A tyrosine at the very end of the target chain sits in this binding site, among other aromatic rings, acidic side chains and exposed strands. The target is a DUF3768 domain-containing protein from Alphaproteobacteria, and the design is an 81-residue minibinder. All structures and binding outcomes here are computed, not measured.

Target sequence: MAEEHSVSQEQAGNDPEVIVRQVAAANDAIRAAIIRGGHPVHQGRVLCTRGVAEEGLDFVTRAQIAVAAFAEFTEDNDPYGDHTFGAVTIAGKVVWWKIDIFDADYAYGAEDPLDDAQTRRVLTRLFPSEY

Starting binder: QIEKLAFDGNIEEAAEKYEEYIKEYKDDLKAQYFAYKGVQRALKKKEEQKKFLEALEEKGLVEHFLKLSPFGYDDKDLIEL

In silico complex, binder last:
Amino acid sequence: MAEEHSVSQEQAGNDPEVIVRQVAAANDAIRAAIIRGGHPVHQGRVLCTRGVAEEGLDFVTRAQIAVAAFAEFTEDNDPYGDHTFGAVTIAGKVVWWKIDIFDADYAYGAEDPLDDAQTRRVLTRLFPSEY
Amino acid sequence: QIEKLAFDGNIEEAAEKYEEYIKEYKDDLKAQYFAYKGVQRALKKKEEQKKFLEALEEKGLVEHFLKLSPFGYDDKDLIEL
């Protein structure tokens, strides 16, 4: 029983679909950790645009909570299955959130998004009109 | 299509298809973002990413490409909150 589960996980370790689900789980975990000041293993930065910040602390806080709890991934908003984009509505305004996955220097995209030591995530909240 | 070309190492062709896609979907910023995402997911090596950006520079698309990511964390328009 346990040995079969372990072998299946090891055999699926290089499966592209399993890798994408692992990336999605890491992205979910860092989003959920926003309200706790970050994740102990998944490193990164949490940003918003000036326009979002200007709505005020109550608005930004509500957006953070909604982004942390976001789970409505569809083919339209998550075509790669990696849970890196979504939209929430706060006080009647649509706020987009996105996660970009970088190397440790925030200079280029991460070579291996599952290598936590060399990977940095940037969560950004923005209004669609600011794009 | 763009992601597959980039994944297969056809960097210049991927840049040509990216340009065509951005022009075709010039009014759909979400579609443009996901084209950018496809390239970023496919180009794992820094050398490949540099080559892709060089190809975009010849097309005048580097600034557009970078605005689809949070390049500019030190930009006055992004706040750490």

Every swap is made in the binder. Each mutant is compared with the parent sequence, the best design so far, and only swaps from an improved mutant carry forward.

## Mutant 1

Problem: Binder Arg41 pairs with target Asp82, Pro70 rests against target Phe102, and Leu81 contacts target Cys48, Ala53 and Val60. What do Arg41Glu, Pro70Asp and Leu81Val do together?

Solution: The combination is predicted to be deleterious. Glu41 faces the like-charged target Asp82, Asp70 makes little contact, and Val81 keeps a backbone bond to target Val46 but loses the leucine's packing. Repulsion and lost burial may both contribute.

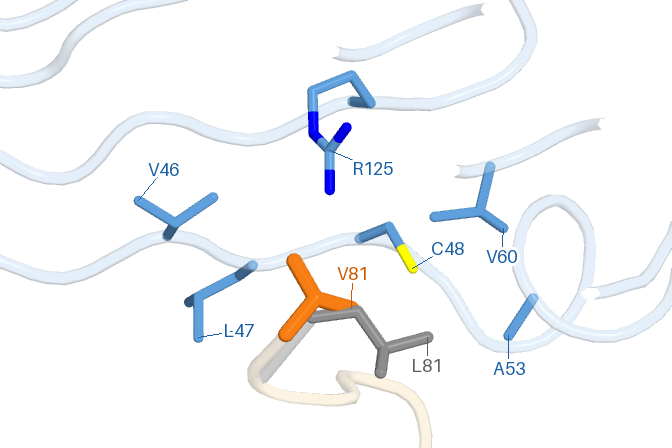
Leu81Val, with the old side chain gray, the new one orange, and target residues including Val46, Ala53 and Val60 blue. Dashes in these pictures mark polar contacts in a single prediction; a bond that most other predictions lack is treated as absent in the text.

## Mutant 2

Problem: In binder helix 3, Lys37 touches target Tyr80, pairs with Asp82 and hydrogen-bonds to Thr84. How does Lys37Ser fare?

Solution: It is predicted to be beneficial and joins the parent sequence. Serine only grazes target Tyr80, while binder Arg41 takes over the Thr84 bond. Perhaps the lysine and arginine compete for one spot.

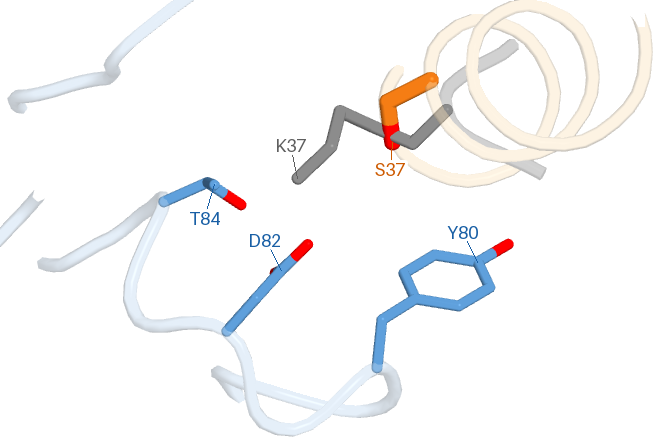
Lys37Ser beside target Tyr80, Asp82 and Thr84.

## Mutant 3

Problem: Binder loop residue Tyr73 brushes target Thr49, Leu126, Glu130 and Tyr131. What follows from Tyr73Lys?

Solution: The prediction is neutral. Lysine finds no lasting partner, and the ring probably contributes little here.

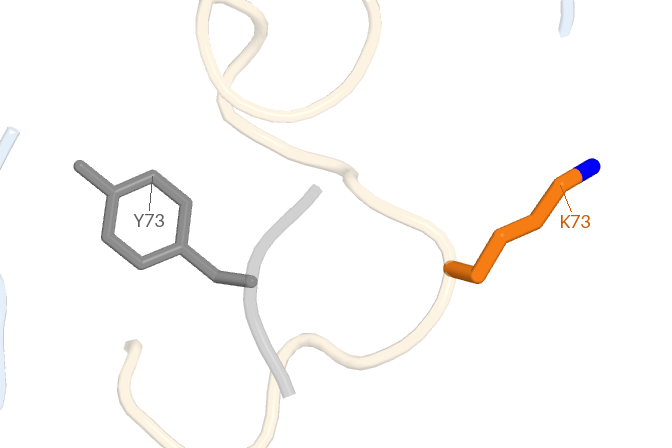
Tyr73Lys, with the old binder overlaid on the new pose and no target residue near enough to draw.

## Mutant 4

Problem: Lys45, in a binder loop, just reaches target Glu111. What is the effect of Lys45Leu?

Solution: A deleterious effect is predicted. Leucine makes equally scant contact, and distant binder Leu81 loses target Ala53 and Arg125. Local contacts do not explain this, though lost long-range charge attraction might.

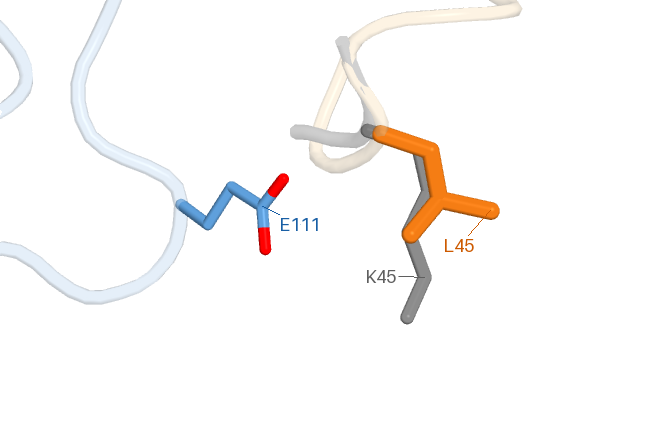
Lys45Leu near target Glu111.

## Mutant 5

Problem: Gln49, in binder helix 4, lies against target Tyr108 and hydrogen-bonds to the Gly109 backbone. How does Gln49Tyr compare?

Solution: This swap is predicted to be neutral. Tyrosine keeps the Tyr108 contact but drops the hydrogen bond. Gains elsewhere, such as binder Gln40 meeting target Phe102, may offset the losses.

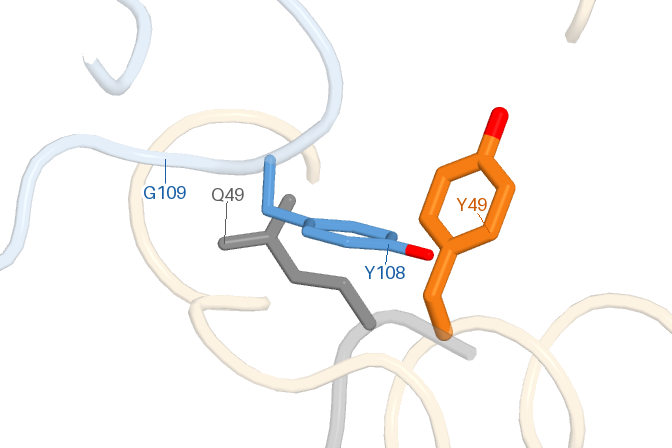
Gln49Tyr with target Tyr108 and Gly109.

## Mutant 6

Problem: Binder Lys30 and Glu80 form salt bridges with target Asp76 and Arg45, respectively, and binder Gln49 bonds to target Gly109. What comes of Lys30Arg, Gln49Val and Glu80Trp?

Solution: The set is predicted to be strongly deleterious. No reliable bound structure emerges, so contacts cannot explain the result or single out a swap.

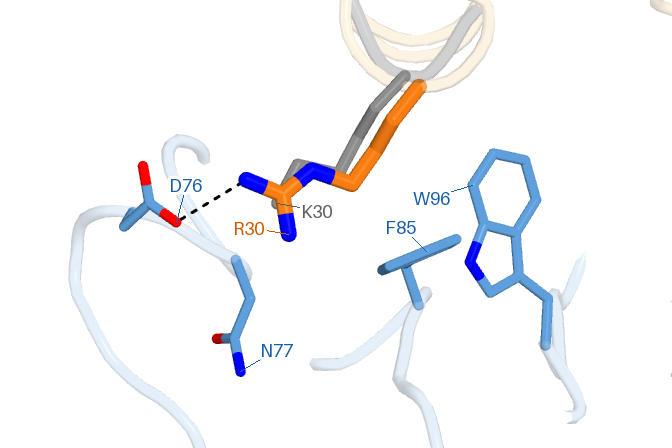
Lys30Arg with target Asp76, Asn77, Phe85 and Trp96.

## Mutant 7

Problem: Binder Lys30 and Glu80 hold those same salt bridges, and Leu78 touches target Thr49. How do Lys30Met, Leu78Asn and Glu80Gln fare?

Solution: Together they are predicted to be strongly deleterious. Met30 still meets target Phe85 and Trp96, and Asn78 meets target Leu47, but both bridges vanish. Lost charge pairing is a plausible cause, although no swap is isolated.

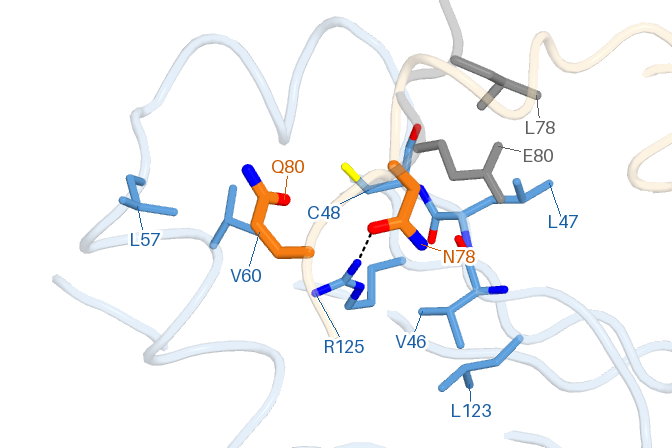
Leu78Asn and Glu80Gln near target Val46, Leu47 and Cys48, with the old binder overlaid on the new pose.

## Mutant 8

Problem: Binder loop residue Pro70 sits against target Asp100, Phe102 and Val122. What does Pro70Gly do?

Solution: Predicted to be beneficial, it enters the parent sequence. Glycine merely skims target Lys98, but binder Leu78 gains target Leu47. A more flexible loop may let the tail settle better.

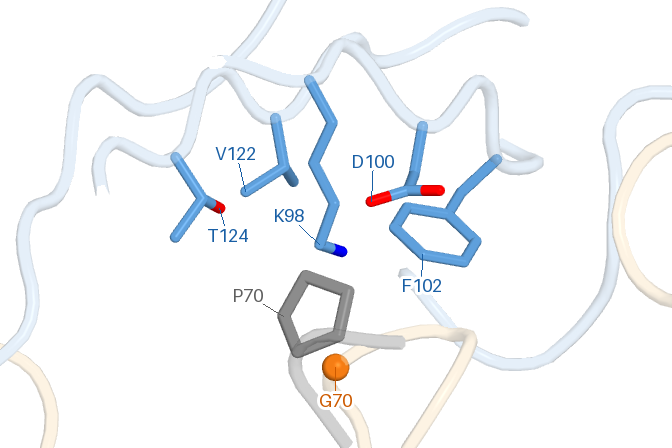
Pro70Gly among target Lys98, Asp100, Phe102 and Val122.

## Mutant 9

Problem: Binder Tyr73 now hydrogen-bonds to the backbone of target Glu130. How does Tyr73Lys behave in this setting?

Solution: Again it is predicted to be neutral. Lysine holds no stable contact, suggesting that the hydrogen bond is dispensable.

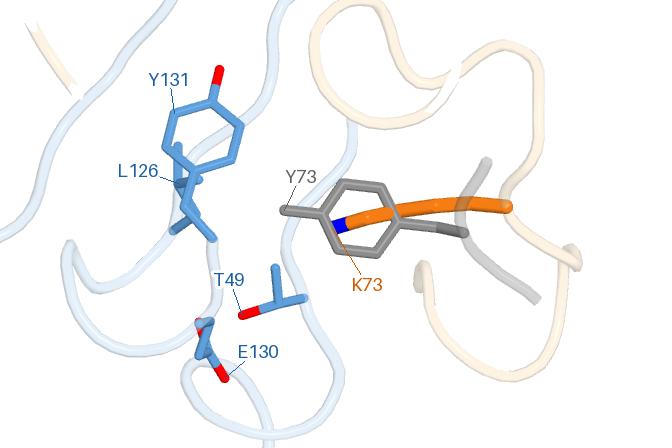
Tyr73Lys with target Thr49, Leu126, Glu130 and Tyr131.

## Mutant 10

Problem: In the binder's helices, Glu3 hydrogen-bonds to target Tyr80, Leu29 contacts target Trp96 and Tyr131, and Leu53 grazes target Tyr108. What results from Glu3Thr, Leu29Pro and Leu53Arg?

Solution: The trio is predicted to be beneficial and is kept. Thr3 loses the hydrogen bond and Pro29 retains target Tyr131, while Arg53 lies along target Tyr108 and bonds to the Ala107 backbone. Arginine's reach may help, but the credit belongs to the group.

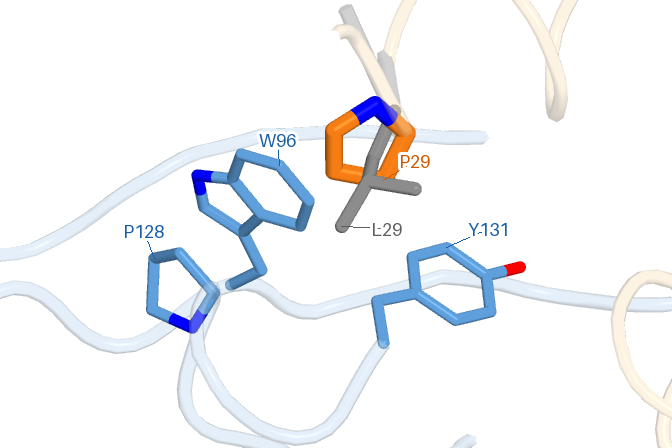
Leu29Pro beside target Trp96, Pro128 and Tyr131.

## Mutant 11

Problem: Arg41, in binder helix 3, engages target Tyr80, Asp82 and Thr84. What happens with Arg41Asn?

Solution: The swap is predicted to be deleterious. Short, uncharged asparagine loses the salt bridge and hydrogen bond. This spot appears to favor a long, positive side chain, which also fits the mutant carrying Arg41Glu.

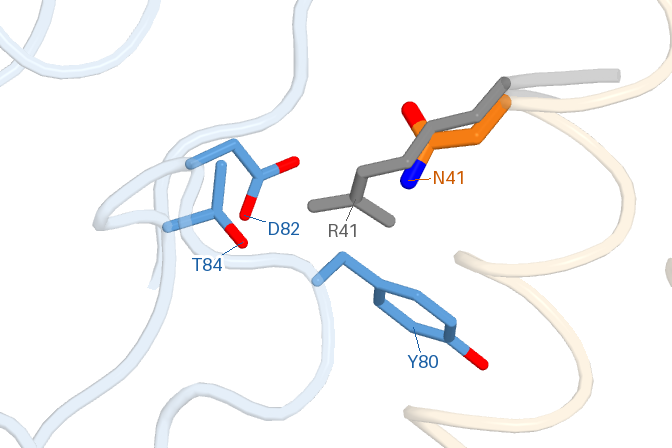
Arg41Asn with target Tyr80, Asp82 and Thr84.

## Mutant 12

Problem: Binder Ser37 makes only faint contact with target Tyr80. How does Ser37Lys fare?

Solution: The reversal is predicted to be deleterious. Lysine regains target Asp82 and Thr84, while binder Arg41 loses its Thr84 bond. This supports the idea of competition: an added salt bridge can come at a neighbor's expense.

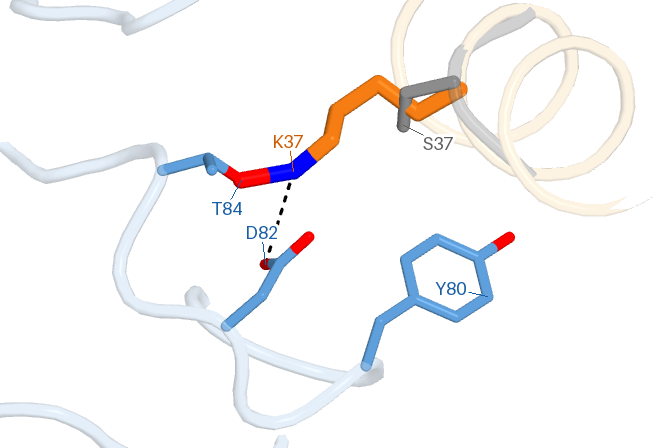
Ser37Lys beside target Tyr80, Asp82 and Thr84.

## Mutant 13

Problem: Arg53, in binder helix 4, contacts target Tyr108 and the Ala107 backbone. What does Arg53Glu do?

Solution: A strongly deleterious effect is predicted. Glutamate loses the backbone bond and scarcely reaches the ring, and binder Leu81 also loses contacts. An acid cannot donate arginine's hydrogen bond and probably suits this acidic region poorly.

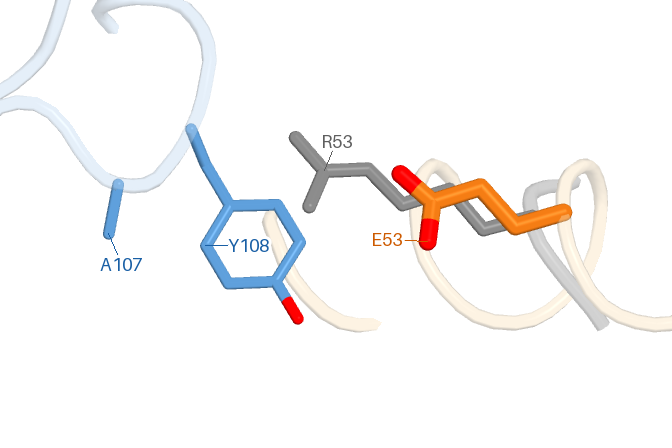
Arg53Glu with target Ala107 and Tyr108.

## Mutant 14

Problem: Binder Thr3 skims target Tyr80, Phe71 contacts target Phe102, Tyr106 and Ala107, and binder Tyr73 brushes target Tyr131. What about Thr3Glu, Phe71His and Tyr73Lys?

Solution: This mutant is predicted to be beneficial and becomes the parent sequence. Glu3 restores its bond to target Tyr80, His71 keeps target Phe102, and Lys73 meets target Tyr106. Binder Tyr36 also bonds to target Asp100. The restored bond and a rearranged loop could both matter, but their shares are unknown.

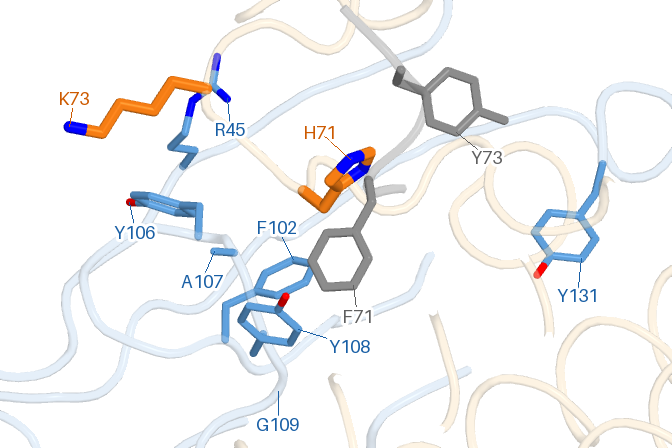
Phe71His and Tyr73Lys near target Phe102, Tyr106, Ala107 and Tyr131.

## Mutant 15

Problem: Binder Glu3 bonds to target Tyr80, Phe34 nestles against target Asn77, Pro79 and Phe85, and binder Lys45 grazes target Glu111. How do Glu3Phe, Phe34Val and Lys45Arg compare?

Solution: The net effect is predicted to be neutral. Phe3 and Arg45 make only glancing contact, Val34 makes none that lasts, and binder Lys30 loses its salt bridge. The contacts do not readily explain this tolerance.

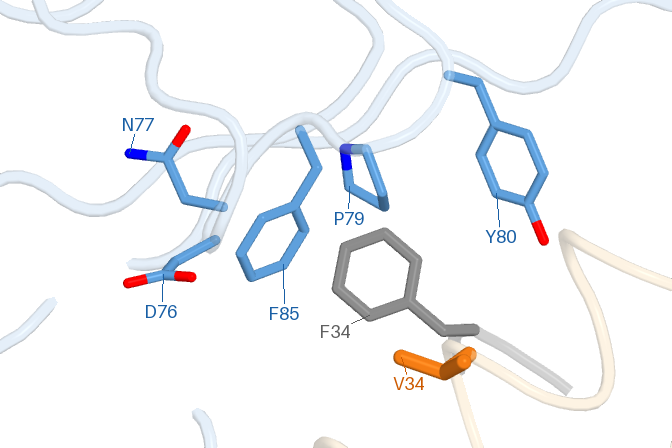
Phe34Val with target Asn77, Pro79 and Phe85.

## Mutant 16

Problem: Binder loop residue Ser69 lightly touches target Lys98, Asp100, Phe102 and Val122. What does Ser69Asn do?

Solution: It is predicted to be neutral. Asparagine fits against target Asp100 and Phe102, while binder Tyr36 loses its packing with that aspartate, possibly an even trade.

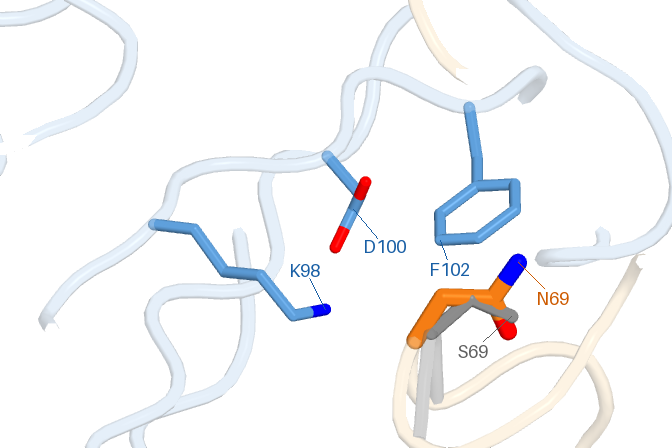
Ser69Asn near target Lys98, Asp100 and Phe102.

## What the target favors

Mutant 14 is the best design, predicted to be far better than the start. It carries Leu29Pro, Lys37Ser, Leu53Arg, Pro70Gly, Phe71His and Tyr73Lys.

Final binder: QIEKLAFDGNIEEAAEKYEEYIKEYKDDPKAQYFAYSGVQRALKKKEEQKKFREALEEKGLVEHFLKLSGHGKDDKDLIEL

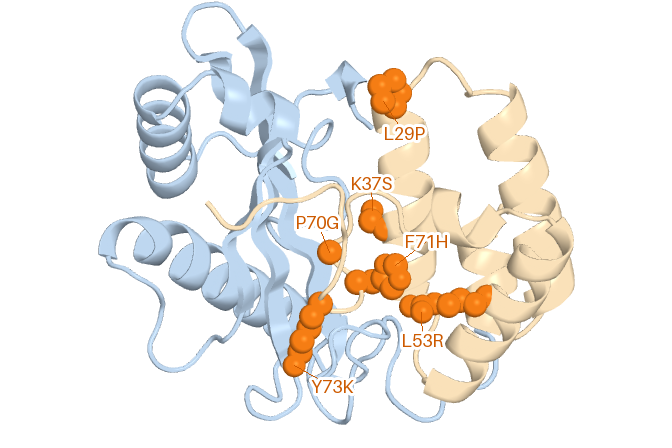
The final complex, with the target pale blue, the binder pale orange and side chains that differ from the start as orange spheres.

The predictions favor long, positive side chains at binder positions 41, facing target Tyr80, Asp82 and Thr84, and 53, facing target Ala107 and Tyr108. They prefer a small serine at binder position 37 and a flexible glycine at 70. Binder Tyr33, never swapped, supplies a ring against target Phe85 and Tyr131. The binder's tail pairs its backbone with target Val46 and Cys48, presenting hydrophobic Leu78, Ile79 and Leu81, plus Glu80 for target Arg45. Evidence for keeping that tail comes only from combined swaps.

Binder positions 49, 69 and 73 tolerate some change. The predictions disfavor an acid at 53, loss of the positive charge at 41 or 45, and a lysine at 37 beside Arg41.